Target, corrinoid adenosyltransferase from Bdellovibrionales: MKIYTKKGDAGQTSLFGQNNVSKSSPRVDSYGDLDELNSQIGLLVSELGEHSSPLLTKIQHRIFSFGSHLACGKDSLKAQLPQLRDSWIKELEDEIDRMTSKLPPQTQFILPGGTKAASLAHVCRTVCRRTERKCVSLSREESVDSITLIFLNRLSDYFQVLARFINLENGVSDIFWEKE
Starting binder, a 63-residue minibinder and the first baseline: MRRRDRRSLDELFEDIKRRYPGIHPFMAALLAAMEYGLDDDDEGDEEFIEFLRRRGLLRYLRR

Predicted starting complex, target first:
């Protein structure tokens, strides 16, 4: 019989009675995830160097703007924050479509990896998805701009396609998952 | 003017920067305002705007 009552093992205290559970608000936690995402994008930009897209740097600026709205708990102040723009989502979609037009169709699940830059793009994808989940959870308790949620959802798609595109440009093929 | 031990907006701002090293000062200001509990009205907005002005952060608001 497995017993999670082995409290002496506890890291297990965190399983059962959550010690050291963060006292920070869900809003601060969501900002923190956005900040981590932005740092991972910065690492990807550094790895790409001269081959980095200007769009990646624009995305970093936009994440700052989304972060300001998440960090702001007062509606009267939100009107004075940097404007969030629907065109930012369109710009992601246009670039996804451009890259997709040059990629072979994806008919199977692809293992994340390949070049170092593509692997970092996959890290950005997974951190972006976690950030989105955090913002969705926050939205159940507090107001979150719908544009933020839509942008993060699309941004994870962007990183998926970007990872494949980086590998294509470097002559690295997709590695399809195979059940064993 | 009485001496008070209440944490000021400036003190909270500096504390947040210590708690989150590397945080952008504008984000620290927003978090400080939330923790301080500025009123959600014109007077609270003016207080926050003046705080930003003193710190050179006003440029991060819309024009």
């Amino acid at each position: 019989m497995k017993i999670y009552t082995k409290k002496g093992d506890a890291g297990q205290t965190s399983l059962f009675g959550q010690n050291n559970v963060s006292k920070s608000s869900p809003r601060v936690d969501s900002y923190g995830d956005l900040d981590e995402l932005n740092s991972q994008i910065g690492l990807l930009v550094s790895e790409l160097g001269e081959h980095s897209s200007p769009l990646l740097t624009k995305i970093q600026h936009r994440i700052f703007s989304f972060g300001s709205h998440l960090a702001c708990g007062k509606d009267s102040l939100k009107a004075q924050l940097p404007q969030l723009r629907d065109s930012w989502i369109k710009e992601l979609e246009d670039e996804i479509d451009r890259m997709t037009s040059k990629l072979p169709p994806q008919t199977q699940f692809i293992l994340p990896g390949g070049t170092k830059a593509a692997s970092l793009a996959h890290v950005c994808r997974t951190v972006c998805r976690r950030t989105e989940r955090k913002c969705v959870s926050l939205s159940r308790e507090e107001s979150v701009d719908s544009i933020t949620l839509i942008f993060l959802n699309r941004l994870s798609d962007y990183f998926q396609v970007l990872a494949r595109f980086i590998n294509l440009e470097n002559g690295v093929s997709d590695i399809f998952w195979e059940k064993e | 003017m009485r001496r008070r031990d209440r944490r000021s907006l400036d003190e909270l701002f500096e504390d947040i920067k210590r708690r989150y090293p590397g945080i952008h000062p504008f984000m620290a200001a927003l978090l400080a305002a939330m923790e301080y509990g500025l009123d959600d009205d014109d007077e609270g907005d003016e207080e926050f705007i003046e705080f930003l002005r003193r710190r050179g952060l006003l440029r991060y608001l819309r024009r």

All structures and binding effects described here are computed, not measured, and any of them may be mistaken.

## Mutant 1: positions 31 and 34

What happens when two helix 2 side chains become large aromatics, Leu31→Phe/Met34→Trp? In the baseline, Leu31 touches the target's Ala71, and Met34 touches its Arg27 and Gly73.

Result: the mutant is expected to be a far stronger binder, and it becomes the baseline. Phe31 now reaches the target's Arg27, Val28 and Tyr31 as well as Ala71. Trp34 keeps Arg27 and Gly73 and adds Ala71 and Cys72. Larger aromatic faces probably cover more of this surface, though the two swaps are not separated.

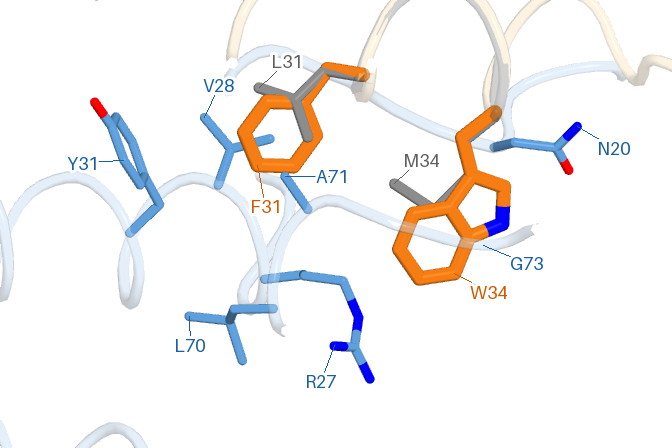
Leu31→Phe/Met34→Trp, old side chains gray and new ones orange, beside target residues in blue including Arg27, Val28, Tyr31, Ala71 and Gly73. The close-ups each come from a single predicted structure, whose polar contacts are dashed; only those that persist from model to model count as bonds in the text.

## Mutant 2: positions 40 and 45

Can the acids facing the target's Lys74 be replaced by rings, Asp40→Tyr/Asp45→His? Asp40, in a loop, forms a salt bridge with Lys74 and hydrogen bonds to Ser76, both side chain and backbone, though it also sits near the like-charged Asp75. Asp45, in helix 3, has its own salt bridge with Lys74 and a hydrogen bond to Ser76.

Result: by the score the mutant is far inferior, so the baseline stays. The binder settles in a different pose, with Tyr40 against the target's Tyr31, Gly32 and Asp35, hydrogen-bonded to Asp35, and His45 against Val28. Losing both negative partners of Lys74 is a likely cost, but the pair doesn't show which loss matters.

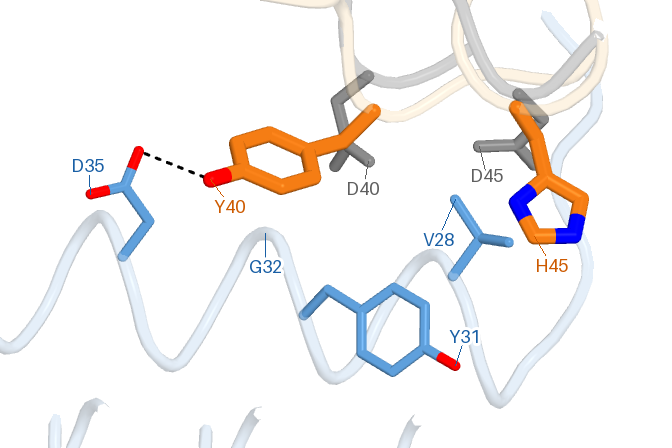
Asp40→Tyr/Asp45→His, with target residues Val28, Tyr31, Gly32 and Asp35.

## Mutant 3: positions 10, 20, 35 and 45

What if position 45 turns nonpolar while three other sites change, Asp10→Glu/Tyr20→Arg/Glu35→Trp/Asp45→Val? Asp10, in helix 1, has no lasting contact. Tyr20, in a loop, touches the target's Val28, and Glu35, in helix 2, touches Val21. Asp45 holds Lys74 and Ser76 as before.

Result: the mutant is expected to enhance affinity, and it is the new baseline. Val45 gives up its polar bonds and rests on the target's Ser76, Leu77 and Gln80. Trp35 stays on Val21, Arg20 only grazes Val28 and Gly32, and Glu10 remains free. The pose shifts a little. Nonpolar side chains probably suit Leu77 and Val21 better than acids do, but four swaps share the gain.

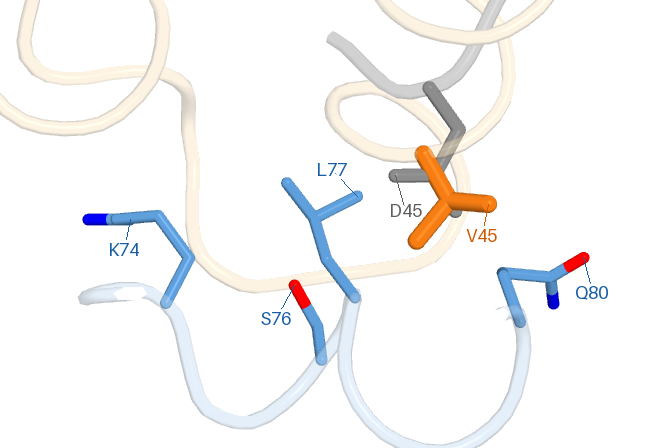
Asp45→Val, with target residues Lys74, Ser76, Leu77 and Gln80.

## Mutant 4: positions 6 and 62

Does the arginine near the binder's end need to be an arginine? The swaps are Arg6→Lys/Arg62→Met, both in loops. Arg6 has no lasting contact. Arg62 pairs backbone to backbone with the target's Gln80, and its side chain lies on Gln83.

Result: the mutant is expected to be a far weaker binder, and the baseline is kept. Met62 retains the backbone pairing but loses Gln83, while the binder's Leu30 loses the target's Leu81. Methionine lacks arginine's charge and polar reach, which may matter beside glutamines, yet these small changes hardly account for so large a drop.

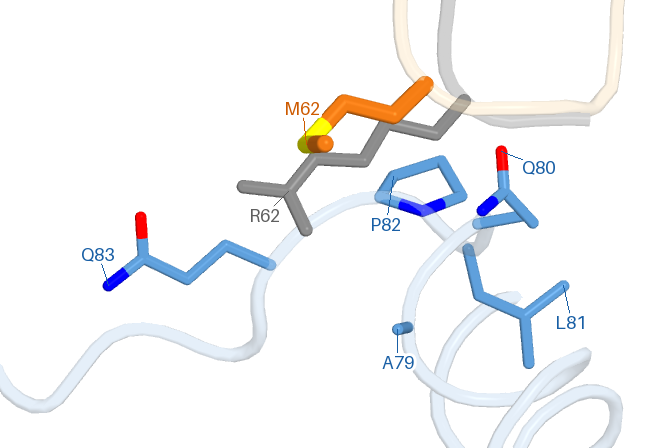
Arg62→Met, with target residues Ala79, Gln80, Leu81, Pro82 and Gln83.

## Mutant 5: positions 38 and 39

Would an aromatic ring help beside Lys74? The loop swaps are Leu38→Phe/Asp39→Ser. Leu38 gives a hydrogen bond from its backbone to the target's Lys74, and Asp39 just grazes Ser76.

Result: a large reduction in affinity is expected, and the baseline holds. Phe38 keeps the backbone bond and even adds side-chain contact with Lys74, while Ser39 grazes that same lysine. Elsewhere, Val45 loses Gln80, and Arg62 trades Gln83 for Gln80. Removing a negative charge near Lys74 may contribute, but the contacts do not explain the size of the loss.

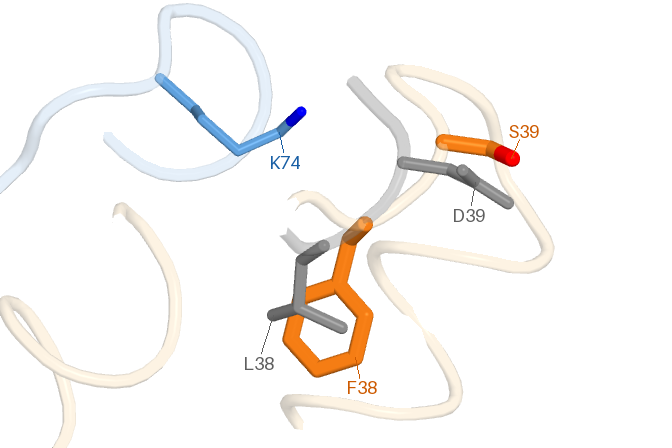
Leu38→Phe/Asp39→Ser, with target residue Lys74.

## Mutant 6: positions 26 and 30

How much does the middle of helix 2 tolerate a change of size, with Phe26→Ser/Leu30→Trp? Phe26 touches the target's Phe64, Ser68 and Leu81. Leu30 touches Ser68, Ala71, Cys72 and Leu81.

Result: the mutant is far inferior by the score, leaving the baseline in place. No trustworthy pose emerges, so the new contacts cannot be read. Serine is small and polar, and probably a poor substitute for a ring beside Phe64 and Leu81; what the tryptophan does remains unknown.

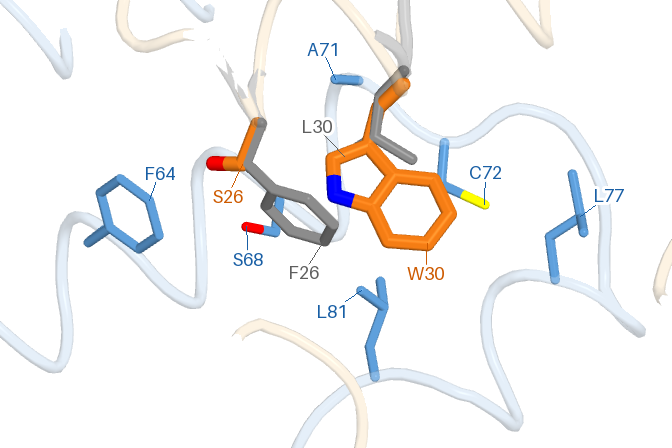
Phe26→Ser/Leu30→Trp, with target residues Phe64, Ser68, Ala71, Cys72, Leu77 and Leu81.

## Mutant 7: positions 27 and 38

Can hydrogen bonds replace greasy contact in helix 2? The swaps are Met27→Gln/Leu38→Pro. Met27 touches the target's Tyr31, Phe64, Gly67 and Ser68, and Leu38 offers its backbone bond to Lys74.

Result: the mutant is expected to be much weaker, and the baseline doesn't move. Gln27 does gain hydrogen bonds, to Tyr31, to Ser68 and to the backbone of Phe64, but it leaves Gly67. Pro38 keeps the backbone bond, while Phe31 loses Arg27. A polar side chain may pay more to leave water than its new bonds return, though Pro38 could share the blame.

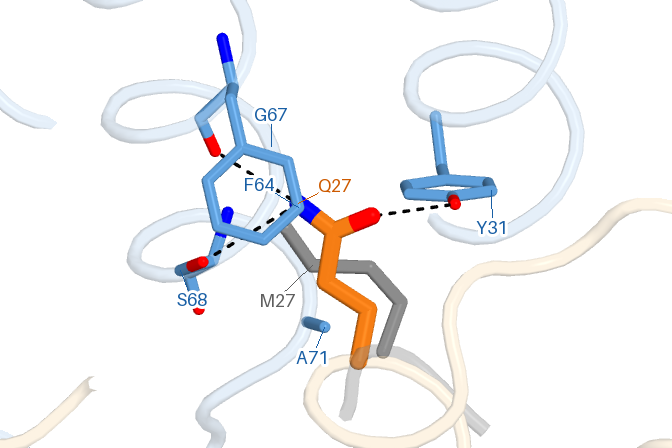
Met27→Gln, with target residues Tyr31, Phe64, Gly67, Ser68 and Ala71.

## Mutant 8: positions 3, 15, 19 and 27

What about filling position 27 with the largest side chain? Here the swaps are Arg3→Tyr/Asp15→Ile/Arg19→Gln/Met27→Trp. The first is in a loop and the next two in helix 1, all without lasting contact; Met27 has the four neighbors just described.

Result: affinity is expected to fall sharply, so the baseline remains. Trp27 keeps all four neighbors, adds the target's Asp35, and hydrogen-bonds to Ser68 and the backbone of Phe64. Ile15 brushes Phe16, Gln19 touches Gly17, and Tyr3 stays free. Meanwhile Phe31 loses Val28 and Arg62 loses Gln83. Tryptophan's bulk may strain the fit, but the contact list alone doesn't explain the result.

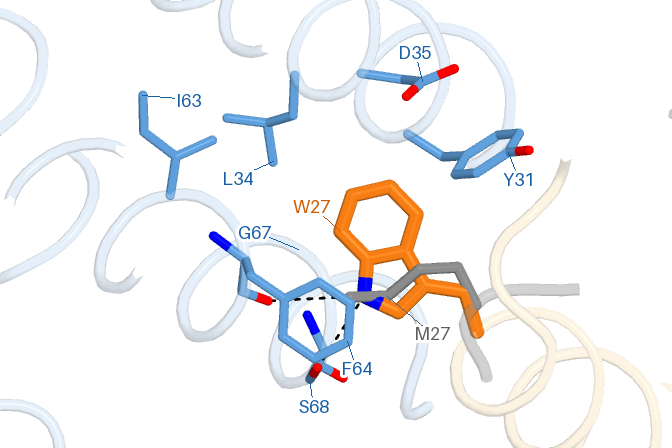
Met27→Trp, with target residues Tyr31, Asp35, Phe64, Gly67 and Ser68 among those drawn.

## Mutant 9: positions 20, 30, 34 and 35

Do the helix 2 aromatics need their full size? The swaps are Arg20→Tyr/Leu30→Met/Trp34→Phe/Trp35→Glu. Arg20 grazes the target's Val28 and Gly32; Leu30 touches Ser68, Ala71, Cys72 and Leu81; Trp34 touches Ser24, Arg27 and Gly73; Trp35 touches Val21.

Result: the mutant is inferior by the score, and the baseline stands. Tyr20 makes firmer contact with Val28, but Met30 loses Ser68, Phe34 keeps only Gly73, and Glu35 touches nothing lasting. Less aromatic surface, and a charge where Val21 had a nonpolar partner, are plausible costs that cannot be divided here.

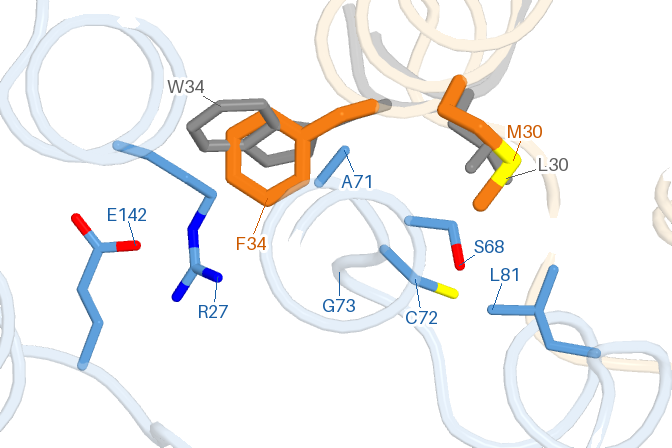
Leu30→Met/Trp34→Phe, with target residues including Arg27, Ser68, Ala71, Cys72, Gly73 and Leu81.

## Mutant 10: positions 26 and 38

Is any nonpolar side chain enough at position 26? The swaps are Phe26→Leu/Leu38→Ala. Phe26 spans the target's Phe64, Ser68 and Leu81, and Leu38 supplies its backbone bond to Lys74.

Result: a far weaker binder is expected, and the baseline is unchanged. Leu26 holds only Phe64, and Ala38 makes no lasting contact. As the pose shifts, Asp40 loses its hydrogen bonds to Ser76 and Ile23 leaves Tyr31, though Trp35 gains Leu15 and Asp39 gains Lys74 and Leu77. Leucine's smaller, non-aromatic surface probably covers this patch less well, with Ala38 possibly adding to the harm.

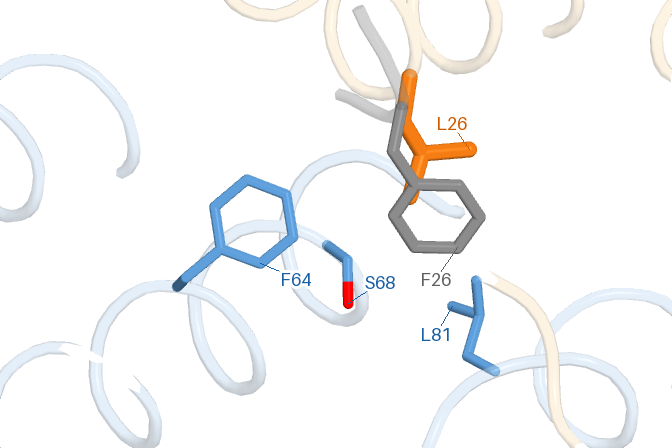
Phe26→Leu, with target residues Phe64, Ser68 and Leu81.

## Mutant 11: positions 7 and 62

Might an aromatic serve at position 62? The loop swaps are Arg7→Phe/Arg62→Phe. Arg7 is free of the target, while Arg62 has its backbone pairing with Gln80 and its contact with Gln83.

Result: by the score this mutant is far inferior, and the baseline is retained. The pose shifts, and Phe62 now pairs backbone to backbone with the target's Lys74 instead of Gln80. Phe26 loses Ser68, and Val45 loses Leu77. A nonpolar ring is probably a poor stand-in for arginine near polar glutamines, though Phe7 changes too.

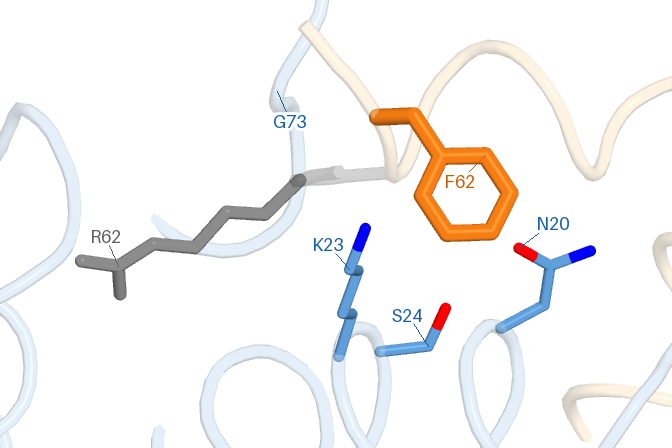
Arg62→Phe, with target residues Asn20, Lys23, Ser24 and Gly73.

## Mutant 12: positions 2 and 27

What does a branched side chain do at position 27? The swaps are Arg2→Leu/Met27→Ile. Arg2, near the start of the chain, has no lasting contact; Met27 touches Tyr31, Phe64, Gly67 and Ser68.

Result: the mutant is expected to be a weaker binder, so the baseline carries on. Ile27 keeps three neighbors but loses Gly67, the pose shifts, and Leu30 loses Leu81. Isoleucine is just as greasy but shorter and branched, so shape rather than polarity may be the issue.

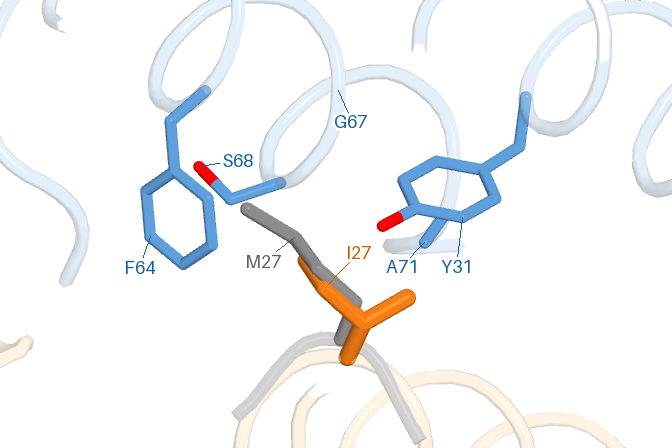
Met27→Ile, with target residues Tyr31, Phe64, Gly67, Ser68 and Ala71.

## Mutant 13: positions 2, 3, 15 and 20

Can swaps mostly away from the target matter? They are Arg2→Lys/Arg3→Phe/Asp15→Ser/Arg20→Tyr. The first three positions have no lasting contact, and Arg20 only grazes Val28 and Gly32.

Result: affinity is expected to drop by a large margin, and the baseline persists. Tyr20 gains real contact with the target's Val21 and Val28, the other three still touch nothing lasting, and the pose shifts. The contacts give no explanation for the loss.

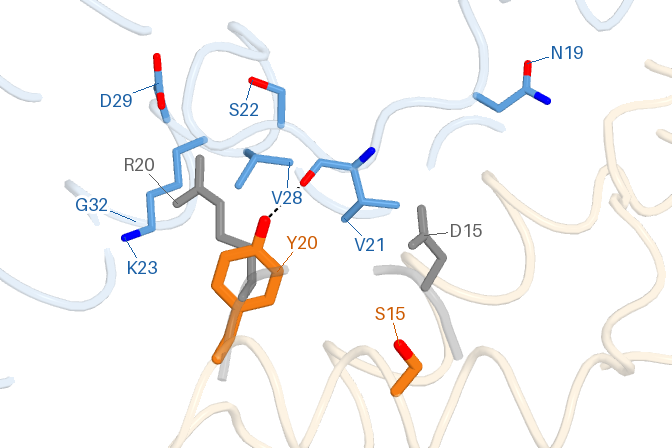
Asp15→Ser/Arg20→Tyr, with target residues including Val21, Val28, Asp29 and Gly32.

## Mutant 14: positions 5 and 35

Does position 35 need an aromatic, or only a nonpolar side chain? The swaps are Asp5→Ser/Trp35→Leu. Asp5, in a loop, is free of the target, and Trp35 touches Val21.

Result: the mutant is superior by the score and takes over as the baseline. Leu35 touches the target's Phe16 as well as Val21, and the neighboring Trp34 gains Val21. A compact nonpolar side chain probably suits this pocket of Phe16 and Val21, although Ser5 came along.

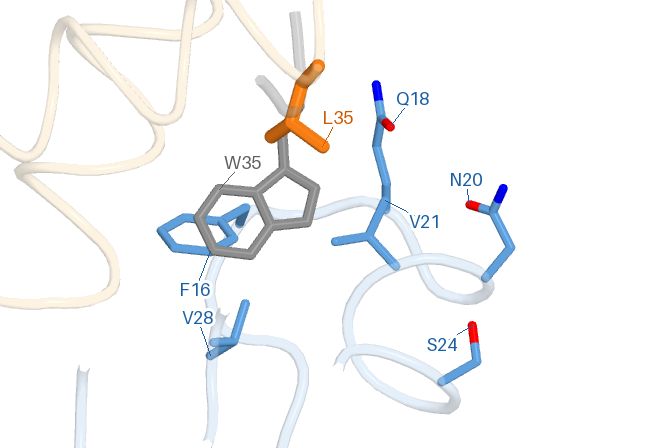
Trp35→Leu, with target residues including Phe16, Val21, Ser24 and Val28.

## Mutant 15: positions 21, 38, 40 and 62

How do several loop positions respond when changed together? The swaps are Pro21→Met/Leu38→Tyr/Asp40→His/Arg62→Phe. Pro21 has no lasting contact, Leu38 gives its backbone bond to Lys74, and Arg62 holds Gln80 and Gln83. Asp40 forms the salt bridge with Lys74 and hydrogen bonds to Ser76 and to the backbones of Asp75 and Ser76.

Result: the mutant is expected to be a far weaker binder, and the baseline stays. The model offers no dependable pose, so new contacts can't be described. Histidine lacks aspartate's negative charge for Lys74, a likely cost among four swaps.

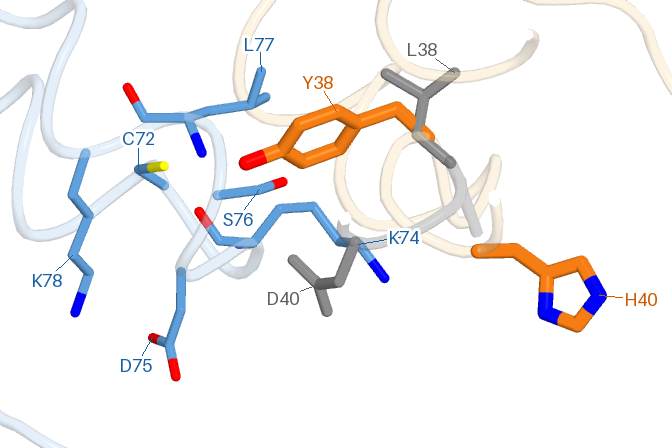
Leu38→Tyr/Asp40→His, with target residues including Lys74, Asp75, Ser76 and Leu77.

## Mutant 16: positions 16 and 27

What if two nonpolar side chains are reshaped, Ile16→Val/Met27→Ile? Ile16, in helix 1, touches the target's Phe16, and Met27 has its usual four neighbors.

Result: a reduced affinity is expected, and the baseline survives. Val16 loses Phe16, and Ile27 again loses Gly67. Trp34 trades Val21 for Ser24, Leu35 also leaves Val21, and Asp40 gains contact with Lys74. Valine's smaller size probably explains the lost Phe16 contact, but the two swaps are not separated.

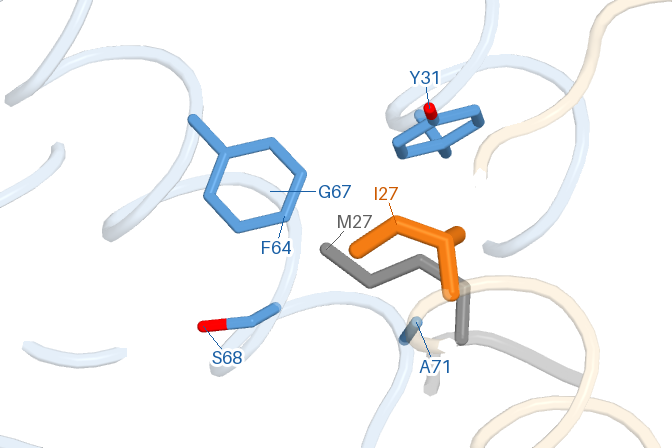
Met27→Ile, with target residues Tyr31, Phe64, Gly67, Ser68 and Ala71.

## What this target wants

The best design overall is mutant 14, expected to bind far more strongly than the starting design: MRRRSRRSLEELFEDIKRRRPGIHPFMAALFAAWLYGLDDDDEGVEEFIEFLRRRGLLRYLRR

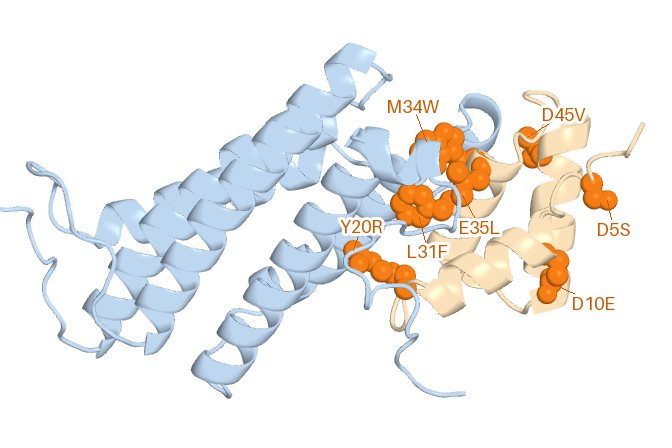
The whole final complex, target pale blue and binder pale orange, with side chains that differ from the start as orange spheres.

The predictions favor a nonpolar helix 2 lying across the target's helices. Phe26 and Leu30 cover Phe64, Ser68 and Leu81, with Leu30 also reaching Ala71 and Cys72; every replacement tried there is in a losing mutant. Met27 looks best left alone, since glutamine, tryptophan and isoleucine all appear in weaker designs. Large aromatics are favored at 31 and 34, and a nonpolar residue at 35, where leucine follows tryptophan and glutamate appears only in weaker designs.

Around the target's Lys74, keep aspartate at 40. Position 45 accepts valine against Leu77, so not every acid there is needed. Leave Leu38 and Arg62 as they are: all their replacements sit in far weaker mutants, even when the backbone bond survives.

Avoid judging by contact counts alone, because several mutants gain contacts and still lose. Treat distant positions with care too. Most of these lessons come from swaps made together, so they are leanings to test singly, not rules.